Mutations in an antibody Fv against a Cryptosporangium response regulator receiver domain

The site on this response regulator receiver domain-containing protein from Cryptosporangium posed a problem of mixed chemistry. Aromatic and aliphatic side chains lay among charged groups and loop backbone, so a binder had to cover nonpolar surface without leaving buried polar groups unpaired. None of the binders was made or assayed, and all structures and binding effects were computed.

The target sequence was: MTDGGGATGRSRRVLIVEDQPDLAALFTLQLQALGWRVDQVGTEAEAIQIAATEPPDAIIIDTLIPAADGQPLIDRLRAELAGRPCRLIISTIYEPSDFAGVDVDAVLTLPHHRAALEYALLAS

The starting heavy-chain and light-chain variable domains were: VH: EVQLVQSGAEVKKPGESLKISCKGSGYTFTNYDIGWVRQMPGKGLEWMGIIFLGVSETRYSPSFQGQVTISADKSISTAYLQWSSLKASDTAMYYCARPKKQILVLEFWGQGTLVTVSS VL: DIVMTQSPDSLAVSLGERATINCKSSQSITYGYYKSSYLAWYQQKPGQPPKLLIYWGSTRASGVPDRFSGSGSGTDFTLTISSLQAEDVAVYYCQQGYDLNVTFGQGTKVEIK

Here is the predicted structure of the unmutated complex.
């Protein structure tokens, strides 16, 4: 097992919510290089379903825009996770301050650099 | 009020073991992480490493990898820095600090623990 | 390792005058579409732990007086104290948080002339 596994030695899972296949592929390569097992869904509804049935250790959401209220999605994901530890991260082309009112663990601007991505996934 | 309270000063001899502590209060301890910084007498600040409490992982500065152990006891909101065999060159002030969530920048600092190692 | 080099090593400034401290990184620590700078400044008064002053290159931490400002990008950063006060006598450190191997500048001691 490479880095990215938890204290139990299992690989940590990250779910990417990204509707553009080229970006999903890029994020997948970046996260695999950090030692994560990566799943991808194209929609928020699919993400909610996965959170309920096979909860990951982190979710990276690249579907939110500042004009839309993202808090209902975050609330729904947290409800489906039912207190299980899972970092919720927004990935965006917008300024991180545009998401200051959304209760997530981190906001990353594109393009990601390795250390910022790694910190967002590891930071509590 | 967020506070990081460190254990008291230590006077030790070379070869002895030591474990110093950093207790967090005023926040949910496992929602944040704890880093450690050394300051040798009259010198600047040196990063030692960090424990990521949510995922129970550590990352060490290359200079300190294998030299110290960073750990935590989540049940008592306490992080630790420990040596199995102290050297005179370990004489320094040791700070714990809590980083910000969005950037690895040290927002809250403990008061420091002075460790003196001499024959 | 990203090396952080401060200048000057020490600085004597008259009360009410401007103090300027420079910090240079060995590689760019500014990244992304919005050019975010992974740079912080700390103040350490004698006998005290460091205190965060500035992060993201120019954002003042809570409770930090307006006379402290940070600027710069890429590899060149500046901390400015616009009107030095007696309580500003301290050593100042820059720090990069660009990667997990955090590094600090060597420090700049600021004194009253």
């Amino acid at each position: 097992m490479t880095d990215g596994g938890g204290a139990t030695g299992r690989s940590r899972r990250v779910l990417i919510v990204e509707d553009q296949p080229d970006l999903a592929a890029l994020f997948t390569l970046q996260l695999q290089a950090l030692g994560w097992r990566v799943d991808q869904v194209g929609t928020e509804a699919e993400a909610i379903q996965i959170a309920a049935t096979e909860p990951p250790d982190a979710i990276i959401i690249d579907t939110l825009i500042p004009a839309a209220d993202g808090q209902p999605l975050i609330d729904r994901l947290r409800a489906e996770l039912a207190g299980r530890p899972c970092r919720l991260i927004i990935s965006t082309i917008y300024e991180p301050s545009d998401f200051a009112g959304v209760d997530v663990d981190a906001v990353l601007t594109l393009p990601h650099h390795r250390a910022a991505l790694e910190y967002a996934l590891l930071a509590s | 009020e967020v506070q990081l309270v460190q254990s008291g000063a230590e006077v030790k001899k070379p070869g002895e073991s030591l474990k110093i502590s950093c207790k967090g209060s005023g926040y949910t301890f496992t929602n944040y992480d704890i880093g450690w910084v050394r300051q040798m007498p009259g010198k600047g600040l040196e990063w030692m490493g960090i424990i990521f409490l949510g995922v129970s992982e550590t990352r060490y500065s290359p200079s300190f990898q294998g030299q110290v152990t960073i750990s935590a006891d989540k049940s008592i909101s306490t992080a630790y820095l420990q040596w199995s065999s102290l050297k005179a060159s370990d004489t320094a002030m040791y700070y714990c600090a809590r980083p910000k969530k969005q950037i690895l920048v040290l927002e809250f600092w403990g008061q420091g623990t002075l460790v003196t190692v001499s024959s | 390792d990203i090396v952080m080099t401060q200048s000057p090593d020490s600085l004597a400034v008259s009360l009410g005058e401007r103090a300027t401290i420079n910090c240079k990184s060995s590689q760019s620590i500014t990244y992304g579409y919005y050019k975010s700078s992974y740079l912080a400044w700390y103040q350490q008064k004698p006998g005290q732990p460091p205190k965060l002053l500035i992060y993201w290159g120019s954002t003042r931490a809570s409770g930090v007086p307006d006379r402290f400002s940070g600027s710069g990008s890429g590899t060149d950063f500046t901390l400015t104290i616009s009107s030095l006060q007696a309580e500003d006598v301290a050593v100042y450190y820059c720090q990069q948080g660009y990667d997990l191997n955090v590094t600090f500048g060597q420090g700049t001691k600021v004194e009253i002339k």

Residues were numbered sequentially along each chain, not by an antibody scheme. Each design was built on the running best, initially the starting Fv, and compared with it.

The first design changed N to Q at heavy-chain position 31, in CDR-H1, where N only grazed target S124. Predicted binding was essentially unchanged, and the mutation was not kept. The longer amide made the same marginal contact.

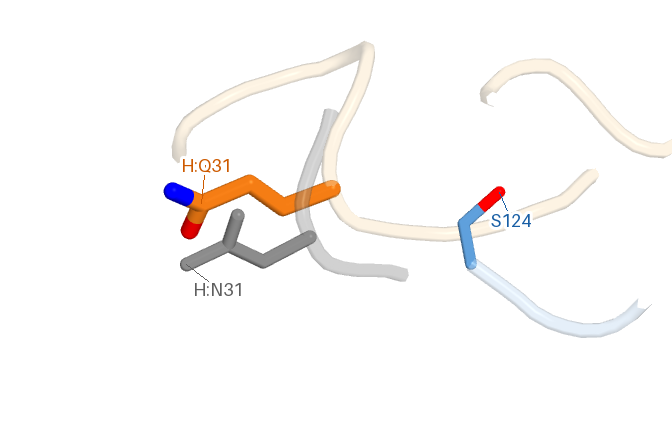
Heavy-chain N to Q at position 31 beside target S124, with the old side chain gray, the new one orange and target residues blue. The close-ups each come from a single predicted structure, whose polar contacts are dashed; the discussion ignores those that don't recur across predictions.

Two CDR-L1 mutations followed, Y to N at light-chain position 34 and Y to D at position 38. The first ring had rested on target I93, Y94 and E95, the second on target H113 and A116. The predicted effect was about neutral, and neither was retained. N34 touched only target E95, D38 brushed target H113, and light-chain Y31 lost its contacts with target P111 and H112. The contacts did not explain why these losses cost so little.

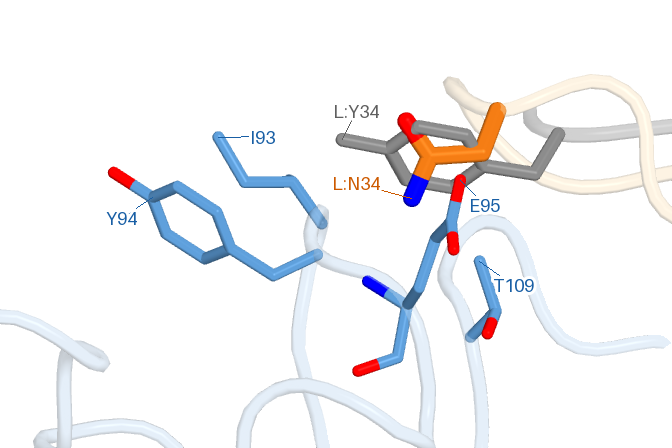
Light-chain Y to N at position 34, with target I93, Y94, E95 and T109.

In CDR-L3, Y to F at light-chain position 98 altered a ring that lay against target H113. The modelled interaction stayed about as strong, so the starting Fv remained the running best. F98 kept that contact, although light-chain Y38 lost its own with the same histidine. The hydroxyl apparently contributed little.

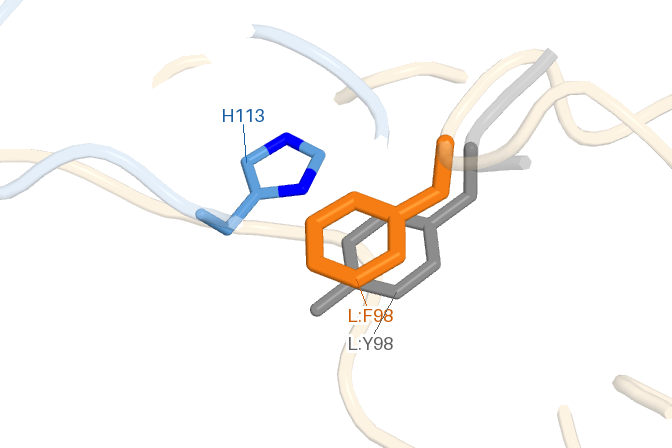
Light-chain Y to F at position 98, with target H113.

The next design combined D to L at heavy-chain position 33 with Y to S at light-chain position 38. D33, in CDR-H1, had touched target A123 and hydrogen-bonded to the side chain and backbone of target S124, while Y38 had covered target H113 and A116. Predicted binding was far weaker, and the pair was dropped. The complex could not be modelled reliably, so lost hydrogen bonds and lost ring packing both remained possible causes.

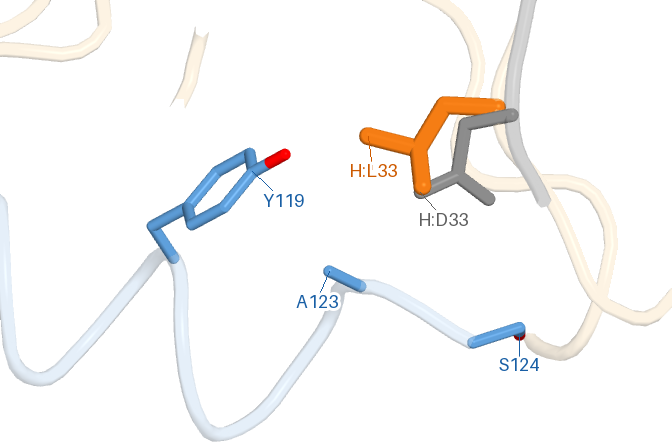
Heavy-chain D to L at position 33, with target Y119, A123 and S124.

At heavy-chain position 55, in CDR-H2, V was changed to M. The valine had contacted target R12 and L122, with its backbone hydrogen-bonded to R12. This design was superior by the score and became the running best. M55 preserved those interactions and also reached target W36, while heavy-chain E57 gained contact with target L122. The longer, flexible side chain probably covered nonpolar surface beyond the reach of valine.

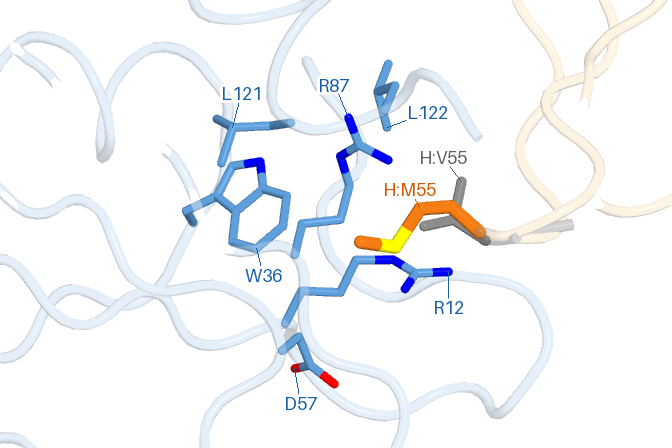
Heavy-chain V to M at position 55, with target residues including R12, W36 and L122.

I to R at heavy-chain position 103, in CDR-H3, was paired with G to Q at light-chain position 32. The isoleucine had only skimmed target Y119, and the glycine target T109, L110 and P111. The modelled interaction got much weaker, and both were discarded. No dependable binding arrangement emerged. The added charge or the loss of glycine's backbone freedom may have disturbed a loop.

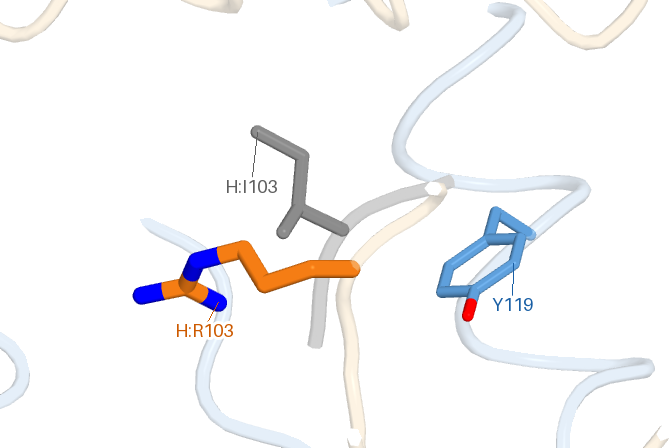
Heavy-chain I to R at position 103, with target Y119.

Another design made D to P at heavy-chain position 33, replacing the aspartate that touched target A123 and hydrogen-bonded to target S124. The predicted effect was positive, and P33 joined M55 in the running best. Proline lay against target Y119, A123 and S124. Heavy-chain L53 and G54 now formed backbone-to-backbone hydrogen bonds with S124, replacing earlier bonds to that residue, and heavy-chain K101 gained a salt bridge with target D105. The rigid ring plausibly supplied nonpolar contact while its neighbours satisfied the polar groups.

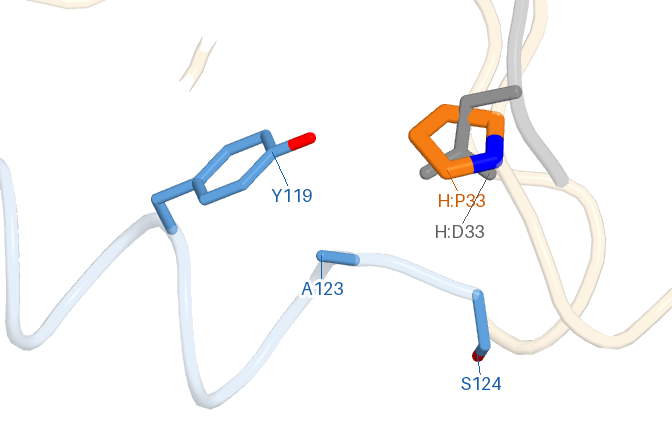
Heavy-chain D to P at position 33, with target Y119, A123 and S124.

L to A at heavy-chain position 53 was then tried with Y to T at light-chain position 31. L53 had a backbone hydrogen bond to target S124, while Y31 lay across target P111, H112 and H113 and bonded to the H112 backbone. The design was far inferior by the score and was set aside. A53 made no stable contact, T31 scarcely reached its loop, and heavy-chain P33 and G54 lost their hold on target S124. A new backbone bond from light-chain Y33 to target L110 evidently did not compensate, and either mutation could have been responsible.

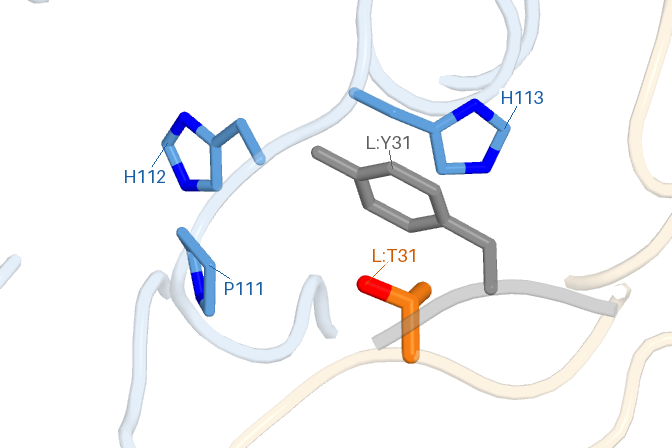
Light-chain Y to T at position 31, with target P111, H112 and H113.

Two heavy-chain mutations came next, R to P at position 59 and I to V at position 103. R59 had formed a salt bridge with target E118, whereas I103 sat at the fringe of target Y119. Predicted binding was much weaker, leaving the running best unchanged. The binder could not be placed with confidence. Losing the charge pair and constraining the backbone seemed a likelier cause than the conservative valine, but the two were not separated.

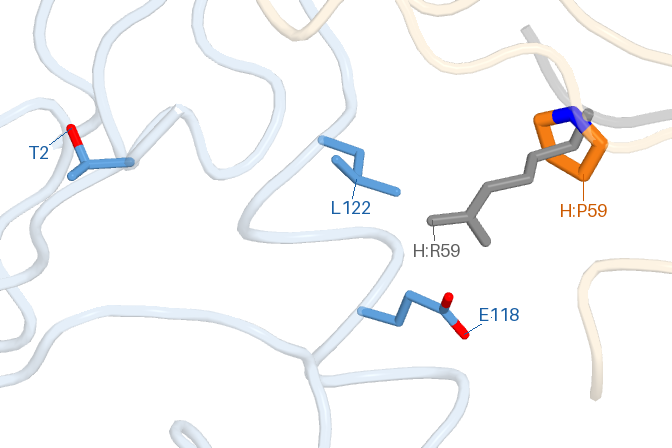
Heavy-chain R to P at position 59, with target T2, E118 and L122.

F to W at heavy-chain position 52 was combined with L to W at heavy-chain position 104. Both original residues had pressed against target Y119, and F52 also met target L122 and A123. The predicted effect was strongly negative, and neither was kept. No trustworthy complex resulted, perhaps because two indole rings were too bulky to fit against this helix.

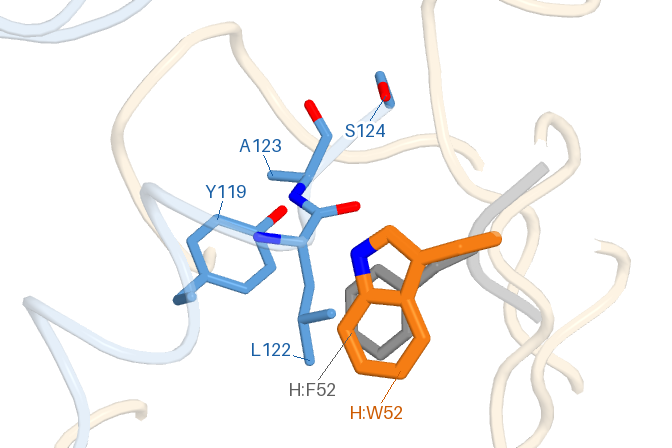
Heavy-chain F to W at position 52, overlaid on the earlier design's pose, with target Y119, L122, A123 and S124.

The following design carried I to P at heavy-chain position 103 and Y to F at light-chain position 34. In the running best, I103 grazed target Y119, while Y34 touched target Y94, E95 and T109 and hydrogen-bonded to the I93 and E95 backbone. The modelled interaction got stronger, and both mutations were carried forward. F34 gave up those bonds but contacted target I93, Y94, E95, P96 and T109, while P103 remained peripheral. Heavy-chain K101 settled against target D105, and light-chain Y31 gained a bond to the target P111 backbone. Broader ring packing, a stiffer CDR-H3 or both could have accounted for the gain.

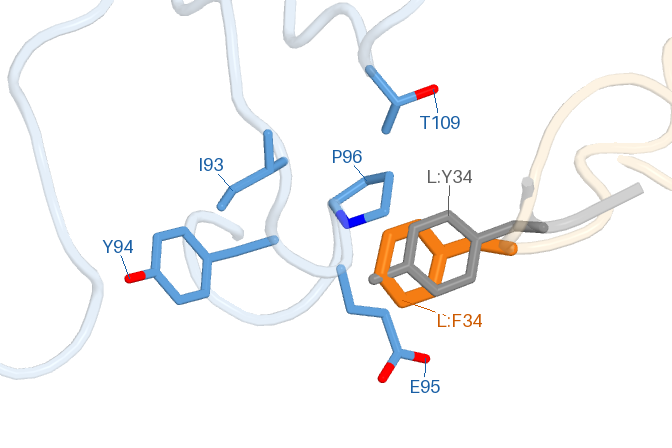
Light-chain Y to F at position 34, with target I93, Y94, E95, P96 and T109.

F to G at light-chain position 34 then replaced the ring spanning target I93 through P96 and T109. Predicted binding was weaker, so F34 stayed. Glycine offered only a backbone hydrogen bond to target T109, and light-chain Y31 lost its bond to target P111. This suggested that the ring's packing was useful here, although the earlier design with asparagine indicated that a ring was not indispensable.

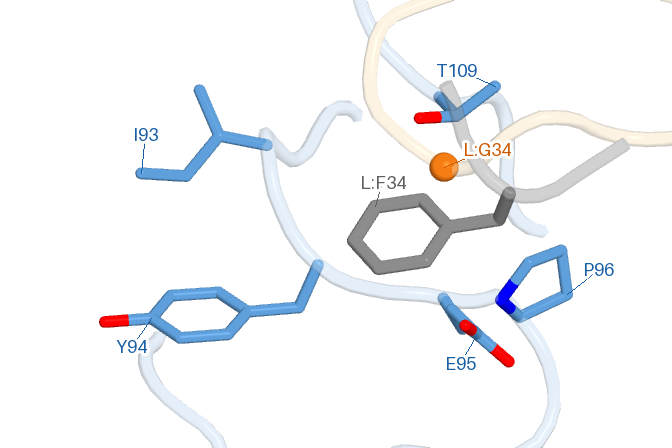
Light-chain F to G at position 34, with target I93, Y94, E95, P96 and T109.

In CDR-H1, Y to V at heavy-chain position 32 changed a residue with no persistent target contact. The design proved inferior by the score and was not adopted. V32 lightly touched target A123, but neighbouring heavy-chain P33 lost contact with target Y119. The tyrosine may have acted indirectly, by supporting the loop that presented the proline.

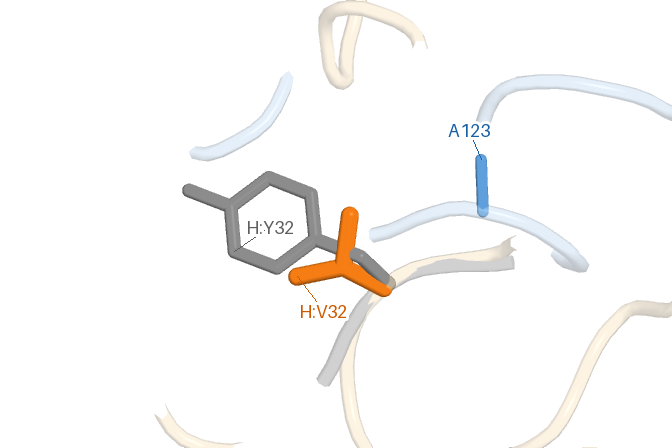
Heavy-chain Y to V at position 32, with target A123.

P to T at heavy-chain position 33 accompanied Y to R at light-chain position 98. P33 had rested on target Y119 and A123, and Y98 had engaged target H113 through packing and a backbone hydrogen bond. The modelled interaction became far weaker, and the pair was rejected. The geometry was too uncertain to assign new contacts. Each mutation exchanged a packed ring for a more polar side chain, which may have suited these surfaces poorly.

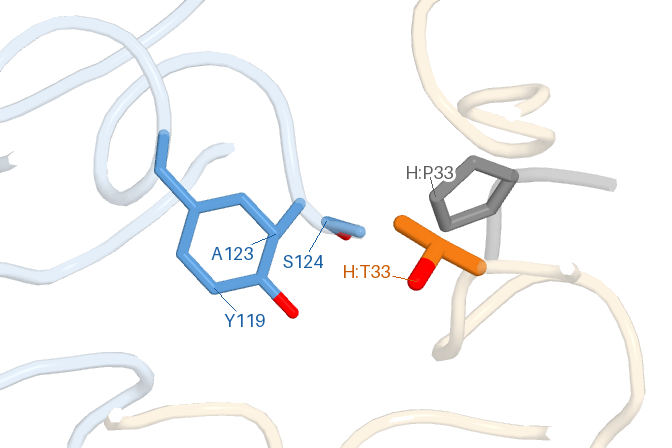
Heavy-chain P to T at position 33, with target Y119, A123 and S124.

A light-chain design made Y to S at position 38 and Y to W at position 98. Both tyrosines had contacted target H113, and Y38 also reached target A116. A large negative effect was predicted, and the tyrosines were retained. W98 touched and hydrogen-bonded to target H113, but S38 had no lasting contact, and light-chain Y31 lost its bonds to target P111 and H112 while gaining contact with A116. The aromatic cluster appeared to have rearranged, through either mutation or both.

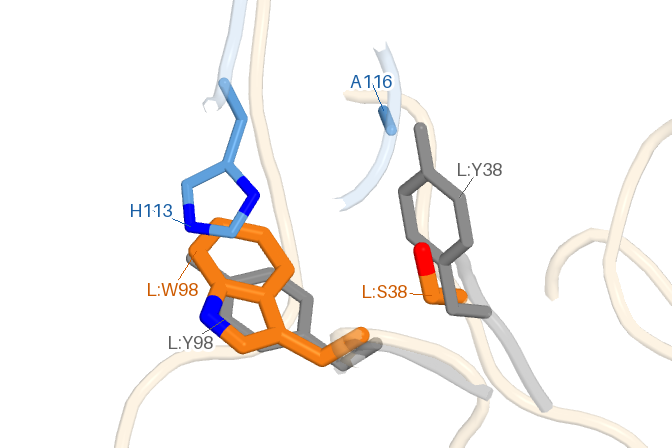
Light-chain Y to W at position 98 and Y to S at position 38, with target H113 and A116.

S to I at heavy-chain position 56 was tried alongside Q to M at heavy-chain position 102. S56 had brushed target A7, while Q102 lay on target A106 and hydrogen-bonded to the V107 backbone. By the score this design was much inferior, and it was dropped. I56 made no consistent contact, and M102 shifted to target L108, A116 and A120. Heavy-chain M55 lost target L122, and light-chain Y31 and F34 lost interactions with target P111 and P96, respectively. Methionine could not reproduce the amide's hydrogen bond, which may have helped align the interface.

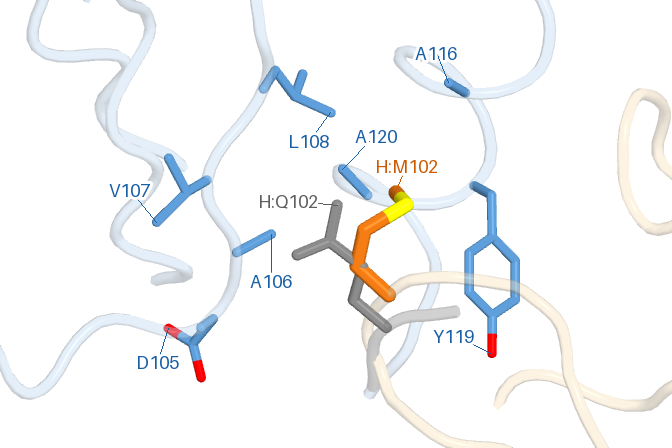
Heavy-chain Q to M at position 102, with target residues including A106, V107, L108, A116 and A120.

F to L at heavy-chain position 52 was paired with Y to G at light-chain position 38. F52 had covered target Y119, L122 and A123, and Y38 target H113 and A116. Predicted binding was far weaker, and neither mutation was kept. No reliable model of the complex was obtained. Removing rings near both ends of the same target helix probably cost packing, though their shares were unknown.

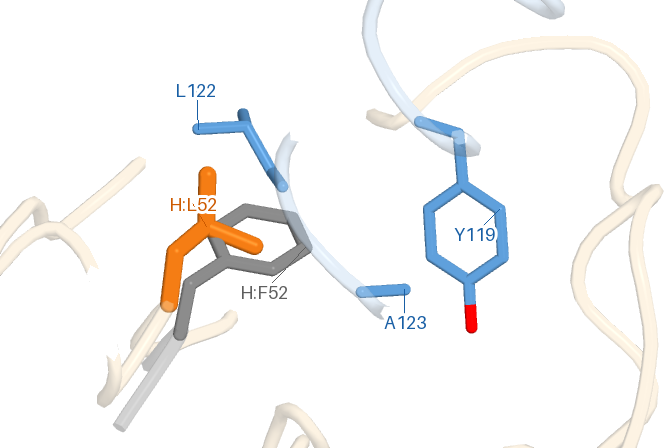
Heavy-chain F to L at position 52, overlaid on the earlier design's pose, with target Y119, L122 and A123.

The best design overall carried heavy-chain D to P at position 33, V to M at position 55 and I to P at position 103, with light-chain Y to F at position 34. It was far superior to the starting Fv by the score, and its interface was modelled with confidence.

Its sequence was: VH: EVQLVQSGAEVKKPGESLKISCKGSGYTFTNYPIGWVRQMPGKGLEWMGIIFLGMSETRYSPSFQGQVTISADKSISTAYLQWSSLKASDTAMYYCARPKKQPLVLEFWGQGTLVTVSS VL: DIVMTQSPDSLAVSLGERATINCKSSQSITYGYFKSSYLAWYQQKPGQPPKLLIYWGSTRASGVPDRFSGSGSGTDFTLTISSLQAEDVAVYYCQQGYDLNVTFGQGTKVEIK

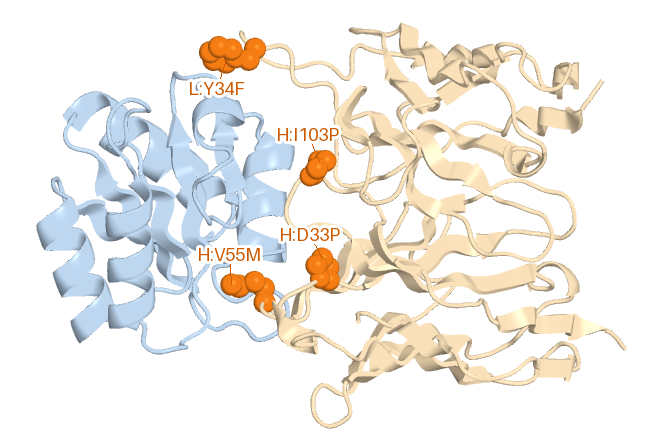
The whole final complex, with the target pale blue, the binder pale orange and side chains differing from the start as orange spheres.

The predictions favored close nonpolar packing on target Y119, L122 and A123, supplied by heavy-chain P33, F52 and L104 and light-chain L100, with the flexible heavy-chain M55 extending to target W36. They also favored aromatic rings on the target's loops, with light-chain F34 along I93 through P96 and light-chain Y31, Y38 and Y98 around H113. Polar groups completed the modelled interface, as heavy-chain E57, R59 and K101 paired with target R12, E118 and D105, respectively, and heavy-chain Q102 bonded to the target V107 backbone. Of the retained mutations, only heavy-chain P33 and M55 showed their predicted benefit as single changes.

The predictions argued directly against glycine at light-chain position 34 and valine at heavy-chain position 32. Paired mutations gave less specific warnings against shrinking the light-chain rings around target H113, although one design with aspartate at position 38 was tolerated. With the same uncertainty, they disfavored resizing heavy-chain F52, enlarging heavy-chain L104, and giving up the polar contacts of heavy-chain R59 or Q102.